# Reading the interface between a minibinder and RecX

A lone tryptophan sits in a loop of our target site, on a surface crowded with arginines and lysines. The target is the regulatory protein RecX from a Flavobacteriales bacterium, and its partner is an acidic, three-helix minibinder of 66 residues.

Target sequence: MSQQDLDRNLERAKRYCARQERAHQEVRDKLYQWGLHRGDVEGLLSRLISDGFLNESRFAEHYAVSKLRQKGWGRMKIEHMLRAKKVSLPCIRLALDAIDQNEYWEVLDQQLRRSWERTHARTGVRREGLVKRYLMSRGFEDEAIEEALTRLKETGEP

Starting binder: EDRDEREADNEDELYWLLWVLRQMRRSAAAAAADDDDDGGSGDEDLDDFLSLFDDDELELLRQALQ

The predicted pose of the binder on its target:
């Protein structure tokens, strides 16, 4: 590909990245769609990163906090989705660490209480099993779920 | 443009949901082996579980059949 074609595609990629935070793999895939080959794709990606148009830690942190707040996802599901986007493990760890601990517990507690109310027709181990499996599907850790269930039962809430 | 990212997210979220459903079936099989669950509750357990999901999650599962 000529240098003029590479410059044109770089400017196009800058505009693409400016529209929203992007994972590296999303941009890489877009560049392939534009017809670039591997060497040029990796070269343009490197330029976007060094010029500040692309930042995977920034993307991952925004993603994690947004999914907790907007979707009520726990850390395990957020990690799964970030891994599927090919985000590096260090970036994923930083993103999960950026989640406020108190906010995380508030979301878990809200999800627990809601699911508990919806399962009032069940009791005992069956009710607890349904709620636990649902909260696992939201991505919450087993230890956090068990602690939240223990607190709920100690308060006597129906 | 952004549609491709949404479709990839939907596929990855579907993978997550299917993984969860597989774990649920493993738990039900283990409970049945311990005689803690009634023999006729397989469909009812799934219905109870799915009733907890929001409409977006259920729609995602429905679209996977197409």
């Amino acid at each position: 590909m000529s240098q003029q074609d590479l410059d044109r595609n770089l400017e196009r990629a800058k505009r693409y990245c400016a529209r929203q935070e992007r994972a590296h793999q999303e941009v890489r895939d877009k560049l392939y769609q534009w017809g670039l080959h591997r060497g040029d794709v990796e070269g343009l990606l490197s330029r976007l990163i060094s010029d500040g148009f692309l930042n995977e830690s920034r993307f991952a942190e925004h993603y994690a906090v947004s999914k907790l707040r907007q979707k009520g996802w726990g850390r395990m599901k957020i990690e799964h989705m970030l891994r599927a986007k090919k985000v590096s493990l260090p970036c994923i760890r930083l993103a999960l660490d950026a989640i406020d601990q108190n906010e995380y517990w508030e979301v878990l507690d809200q999800q627990l209480r809601r699911s508990w109310e919806r399962t009032h027709a069940r009791t005992g181990v069956r009710r607890e099993g349904l709620v636990k499996r649902y909260l696992m599907s939201r991505g919450f850790e087993d230890e956090a779920i068990e602690e939240a269930l223990t607190r709920l039962k100690e308060t006597g809430e129906p | 443009e952004d549609r491709d990212e949404r479709e990839a997210d939907n596929e990855d979220e579907l993978y997550w949901l299917l993984w969860v459903l597989r774990q649920m079936r493993r738990s039900a099989a283990a409970a049945a082996a311990d005689d803690d669950d009634d023999g006729g509750s397989g469909d009812e357990d799934l219905d109870d579980f799915l009733s907890l999901f929001d409409d977006d999650e259920l729609e995602l599962l429905r679209q996977a059949l197409q």

Nothing here is measured: the structures are predicted, and every binding outcome is inferred from them. Each candidate is made from, and compared with, the best design so far.

## Helix 2 and the core of helix 1

Q: Would D45Q disrupt binding to the target?

A: No, predicted binding looks undisturbed. Asp45, on binder helix 2, forms a salt bridge with the target's Arg126. Glutamine gives up the charge but still rests against that arginine, which suggests the bridge is dispensable. We keep the starting design.

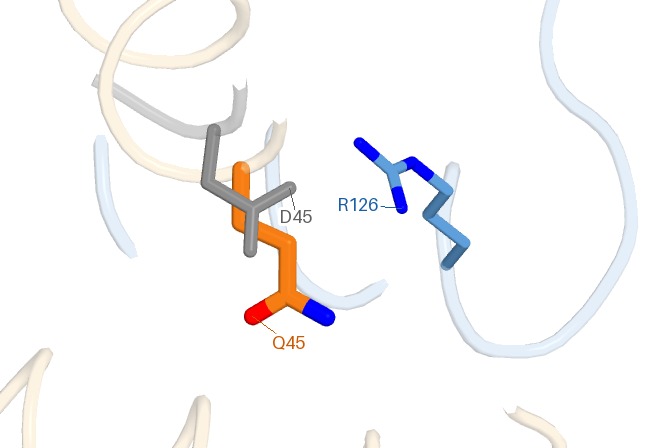
D45Q beside target Arg126, with the old side chain gray, the new one orange and the target's residues blue. These views use one predicted model apiece and draw its polar contacts as dashes; the text goes by what most predictions agree on, which may be fewer bonds.

Q: How does E13F with W16L look for binding?

A: Very poor; predicted binding deteriorates sharply. On binder helix 1, Glu13 pairs with the target's Lys77 and lies against its Trp73 and Met81. Binder Trp16 nestles among target Met76, Lys77, His80, Ser137 and Gly139, hydrogen-bonding to the Ser137 backbone. Neither new side chain can supply those polar interactions, but the candidate cannot be placed reliably on the target, and we cannot divide the blame. Both replacements are dropped.

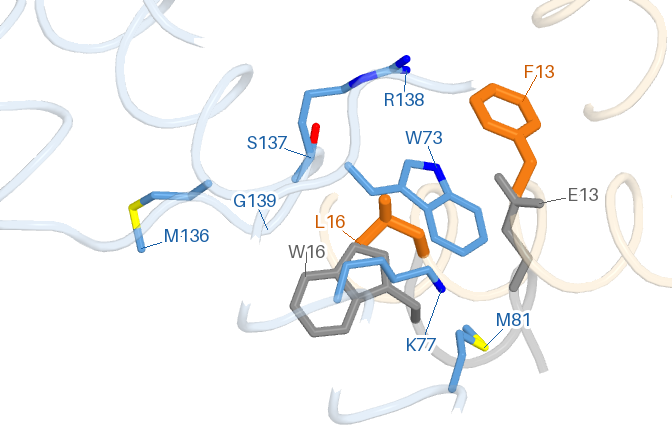
E13F and W16L, with target residues including Trp73, Lys77, Met81 and Ser137.

## The early turns of helix 1 and beyond

Q: Suppose E5K and D12W were introduced into the binder. What would happen to its binding?

A: Probably little change at all, by prediction. Binder Glu5 pairs with target Arg22 while sitting near the like-charged target Glu26. Lysine reverses the arrangement, so attraction and repulsion may simply trade places. At binder position 12, tryptophan keeps aspartate's backbone hydrogen bond to target His80 and its contacts with Met81 and Ala84. Neither replacement is kept.

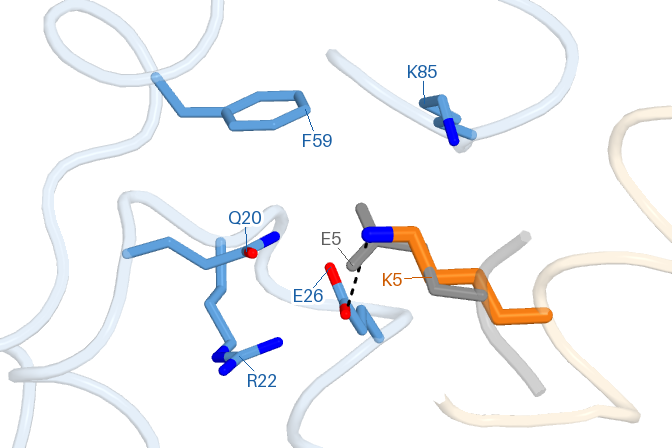
E5K, with target residues including Arg22, Glu26 and Lys85.

Q: Would D9E disrupt binding to the target?

A: No, it enhances predicted binding. Asp9, on binder helix 1, forms a salt bridge with target Lys85. Glutamate instead pairs with the target's Lys67, hydrogen-bonds to its Tyr63 and leans on Tyr63 and Met81. The extra methylene plausibly lets the same charge reach a better niche. Elsewhere, binder Glu44 gains a salt bridge to target Arg126, and binder Ser51 a backbone hydrogen bond to target Arg118. We carry D9E forward.

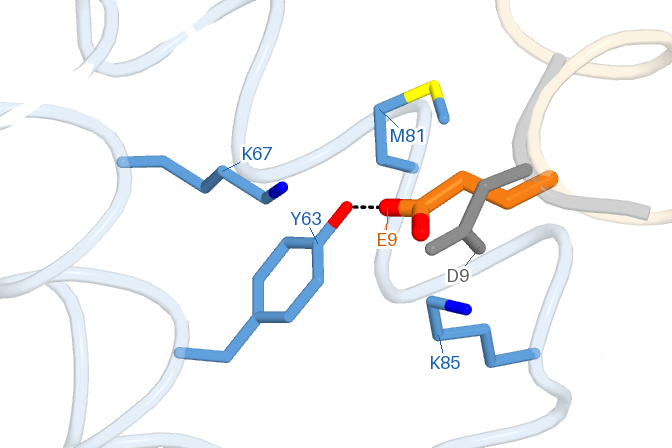
D9E among target Tyr63, Lys67, Met81 and Lys85.

Q: How does E5G look for binding?

A: Unremarkable, with computed binding about the same. In the best design so far, binder Glu5 lies against target Glu26, acid beside acid. Glycine removes the repulsion and nearly all the contact, effects that may cancel. Glu5 stays.

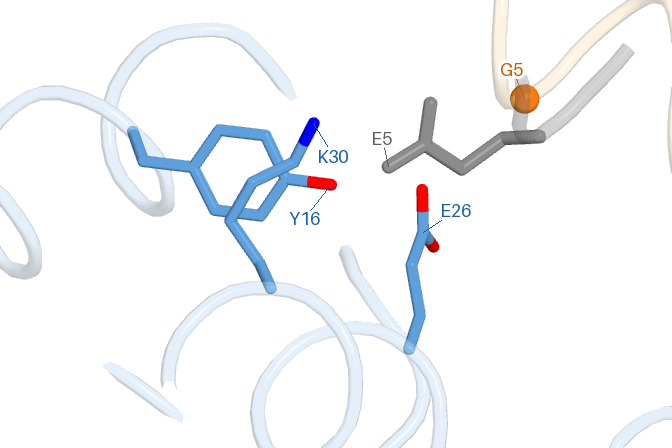
E5G near target Tyr16, Glu26 and Lys30.

Q: Suppose we introduce E9W and F49H together. What happens to binding?

A: It is predicted to weaken greatly, and no dependable bound arrangement emerges. Tryptophan cannot reproduce binder Glu9's salt bridge to target Lys67. On helix 2, histidine is smaller and more polar than Phe49, which lies against target Arg133, Tyr134 and Ser137. Either replacement could be responsible, and both are discarded.

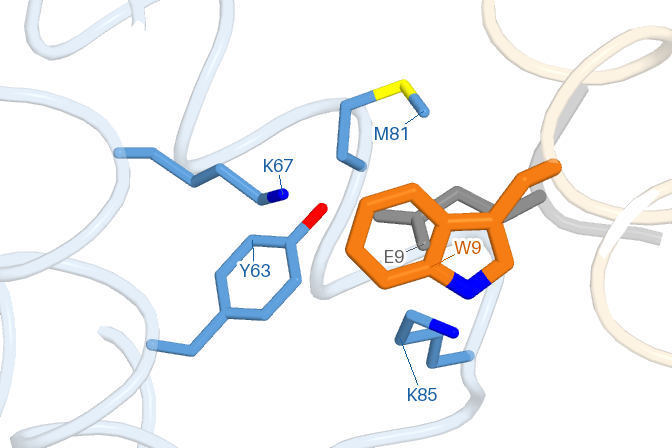
E9W with target Tyr63, Lys67, Met81 and Lys85.

## Along the edges of the interface

Q: Would L17I disrupt binding to the target?

A: No, modelled binding holds steady. Leu17, on binder helix 1, only grazes target Lys77, and isoleucine makes no lasting contact. Binder Trp16 also loses its packing against target Ser137, and binder Asp48 its bridge to target Arg126, at no evident cost. We keep leucine.

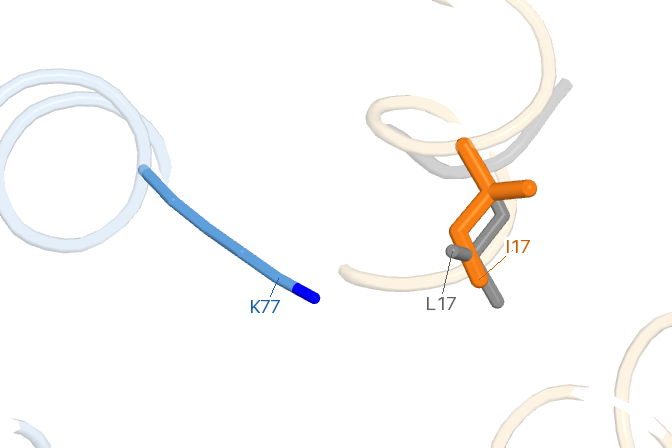
L17I beside target Lys77.

Q: How does D48N look for binding?

A: Poor; predicted binding deteriorates. Asp48, on binder helix 2, bridges to the target's Arg122 and Arg126 and touches its Leu130. Asparagine merely brushes Arg122 and Leu130, and binder Glu44 loses its own bridge to Arg126. Since the amide is about the size of the acid, the missing charge is the likely cause. Asp48 stays.

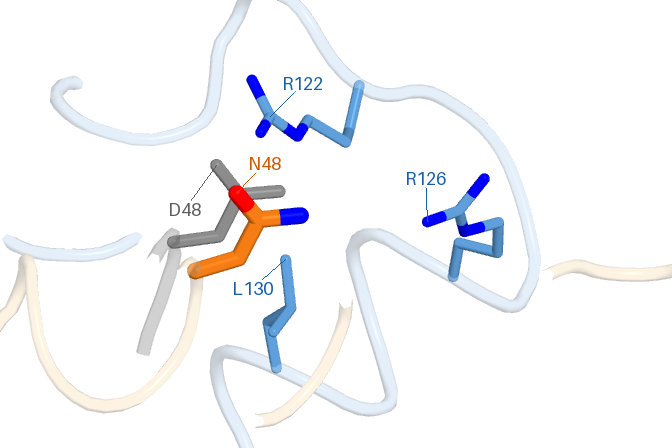
D48N with target Arg122, Arg126 and Leu130.

Q: Suppose E1M were introduced. What would happen to binding?

A: Very little change is expected. Glu1, in the binder's opening loop, has a backbone hydrogen bond to target Lys30, whereas methionine finds no stable partner. Chain ends are often mobile, which may make that bond cheap to lose. The replacement is set aside.

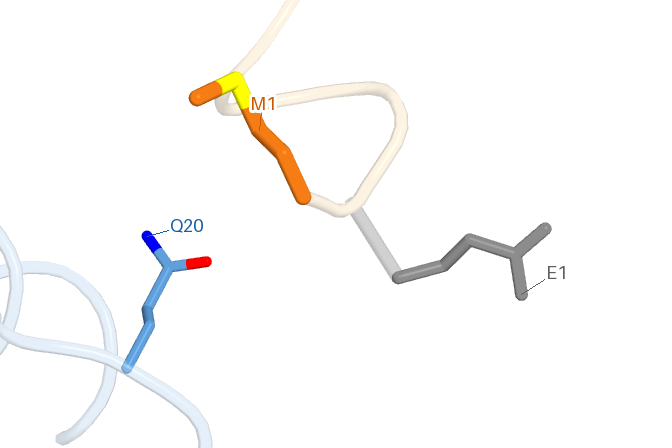
E1M near target Gln20, with the old binder laid onto the new pose.

## The middle of helix 1 and the acids of helix 2

Q: Would E13M disrupt binding to the target?

A: Yes, predicted binding is severely disrupted. Methionine preserves binder Glu13's packing against target Trp73, Lys77 and Met81, but cannot form the salt bridge to Lys77. Binder Glu9 also loses its packing against target Tyr63 and Met81, and binder Asp2 its bridge to target Arg22. A new bridge from binder Asp38 to target Arg126 does not compensate. Filling the space at position 13 is apparently not enough without the charge, so Glu13 stays.

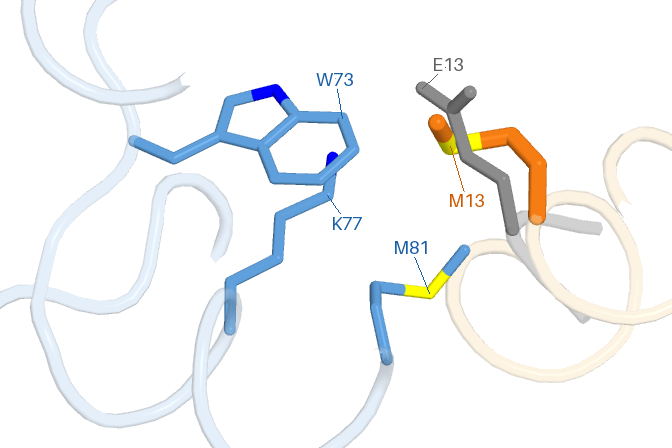
E13M against target Trp73, Lys77 and Met81.

Q: How does D12A look for binding?

A: Promising: computed binding improves. Alanine retains the backbone hydrogen bond to target His80 and the contact with Met81, while letting go of Ala84. These contacts do not explain the gain. Perhaps alanine steadies binder helix 1, since it favors helices more than aspartate does. D12A joins D9E in the best design so far.

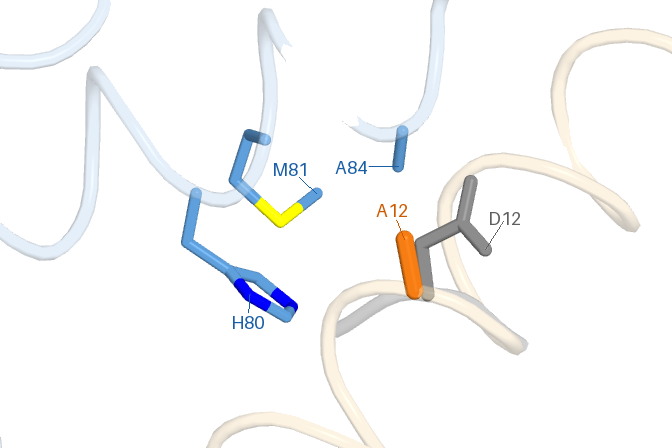
D12A beside target His80, Met81 and Ala84.

Q: Suppose we introduce D48E. What happens to binding?

A: The prediction hardly moves. Glutamate keeps the salt bridge to target Arg122 and the contact with Leu130, though not the bridge to Arg126. Compared with the asparagine candidate, this suggests that charge matters more than length at binder position 48. We stay with aspartate.

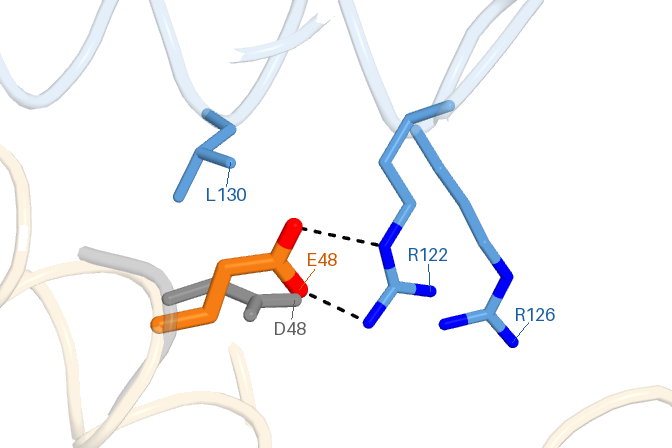
D48E with target Arg122, Arg126 and Leu130.

## The later turns of helix 1

Q: Would W16F with L65Q disrupt binding to the target?

A: Yes, modelled binding weakens. Phenylalanine still meets target Met76, Lys77, His80 and Gly139, but lacks the ring NH that bonds to the Ser137 backbone, and no longer lies against that serine. Binder Val20 picks up a contact with target Met136. Position 65, on binder helix 3, has no lasting target contact in either form, so W16F is the likelier cause, although L65Q could affect the fold. Neither is kept.

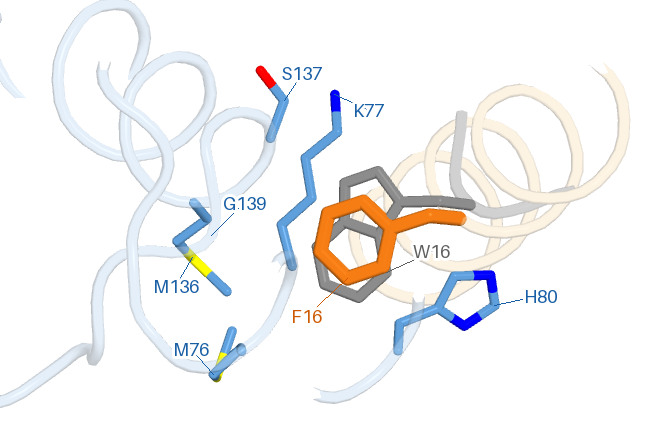
W16F among target Met76, Lys77, His80, Met136, Ser137 and Gly139.

Q: How does A28I look for binding?

A: Unremarkable, with predicted binding essentially unchanged. Neither alanine nor isoleucine engages the target from this part of binder helix 1, so the added bulk seems to have nothing to grip. Ala28 stays.

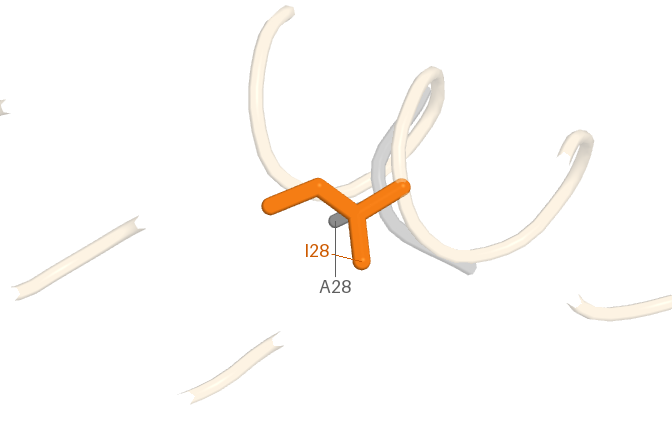
A28I, with no target residue close enough to be drawn.

Q: Suppose Y15E and M24Y were introduced together. What would happen to binding?

A: It is predicted to improve. On binder helix 1, position 15 only skims target His80 before and after, while tyrosine at 24 takes over methionine's place against target Arg133. An aromatic ring can pair well with arginine, and another acid may suit this basic surface, but the contacts do not settle which replacement helps. Binder Asp2 also leaves the like-charged target Glu26, while the links from binder Glu1 to target Lys30 and binder Asp48 to target Arg126 lapse. We carry both replacements forward.

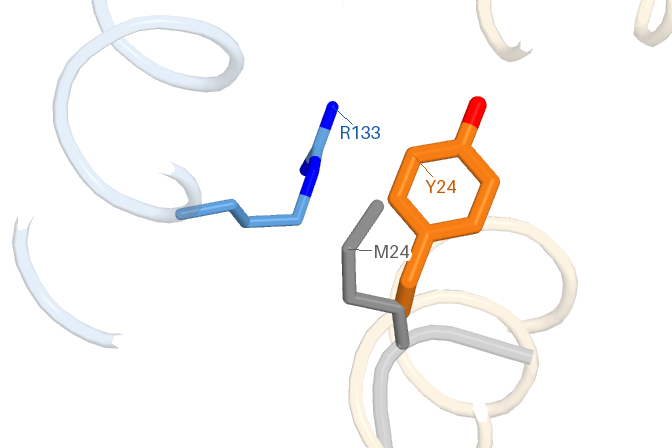
M24Y against target Arg133.

Q: Would W16F with R22A disrupt binding to the target?

A: Yes, computed binding falls steeply. This time phenylalanine keeps all of tryptophan's packing partners, yet the hydrogen bond to the target's Ser137 backbone is again missing. Binder Asp48 regains its bridge to target Arg126 without rescuing the candidate. The binder's position 22 has no steady target partner as arginine or alanine, though arginine might stabilize this acidic binder internally. The repeated setback points toward Trp16, but W16F is never tested alone. Both replacements are rejected.

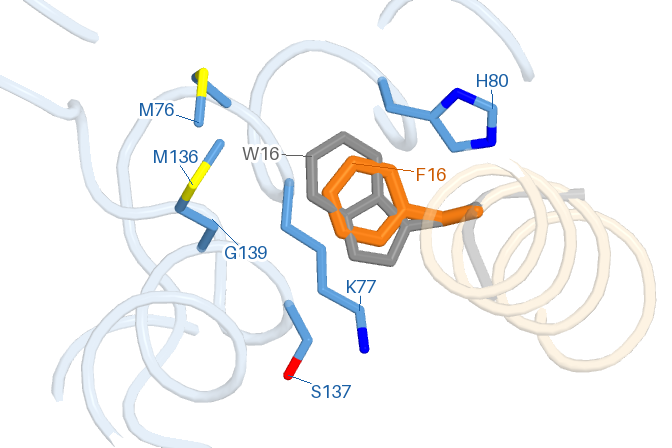
W16F with target residues including Lys77, His80 and Ser137.

## The whole interface

The best design overall carries D9E, D12A, Y15E and M24Y. It is predicted to bind far better than the starting design, with a confidently modelled interface.

Final binder: EDRDEREAENEAELEWLLWVLRQYRRSAAAAAADDDDDGGSGDEDLDDFLSLFDDDELELLRQALQ

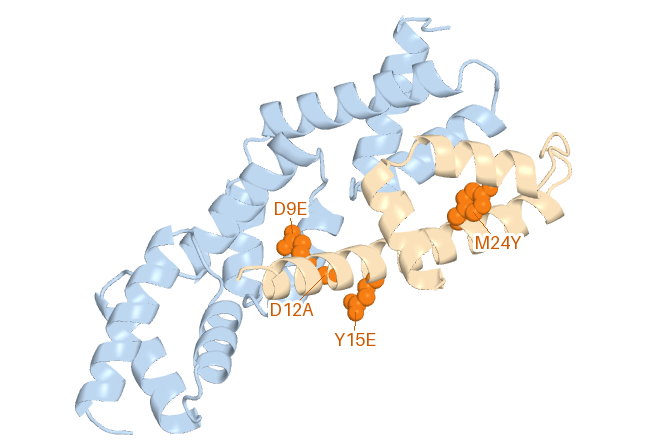
The whole final complex, with the target pale blue, the binder pale orange and the side chains that differ from the start as orange spheres.

So what does RecX want from a binder? The predictions favor acids placed to reach particular basic residues. On helix 1, that means glutamate at 13 for target Lys77, and glutamate over aspartate at 9, where it reaches target Tyr63, Lys67 and, in the final complex, Lys85. On helix 2, either acid serves at 48, opposite target Arg122.

They also favor alanine at binder position 12 and, on evidence from paired replacements only, tryptophan at 16, phenylalanine at 49, and Glu15 together with Tyr24. The replacements tried at binder positions 1, 5, 17, 28 and 45 make little predicted difference.

What the predictions disfavor is removing the charge at binder position 13 or 48, even with a side chain of similar size, and probably giving up the hydrogen bond from binder Trp16 to the target's backbone.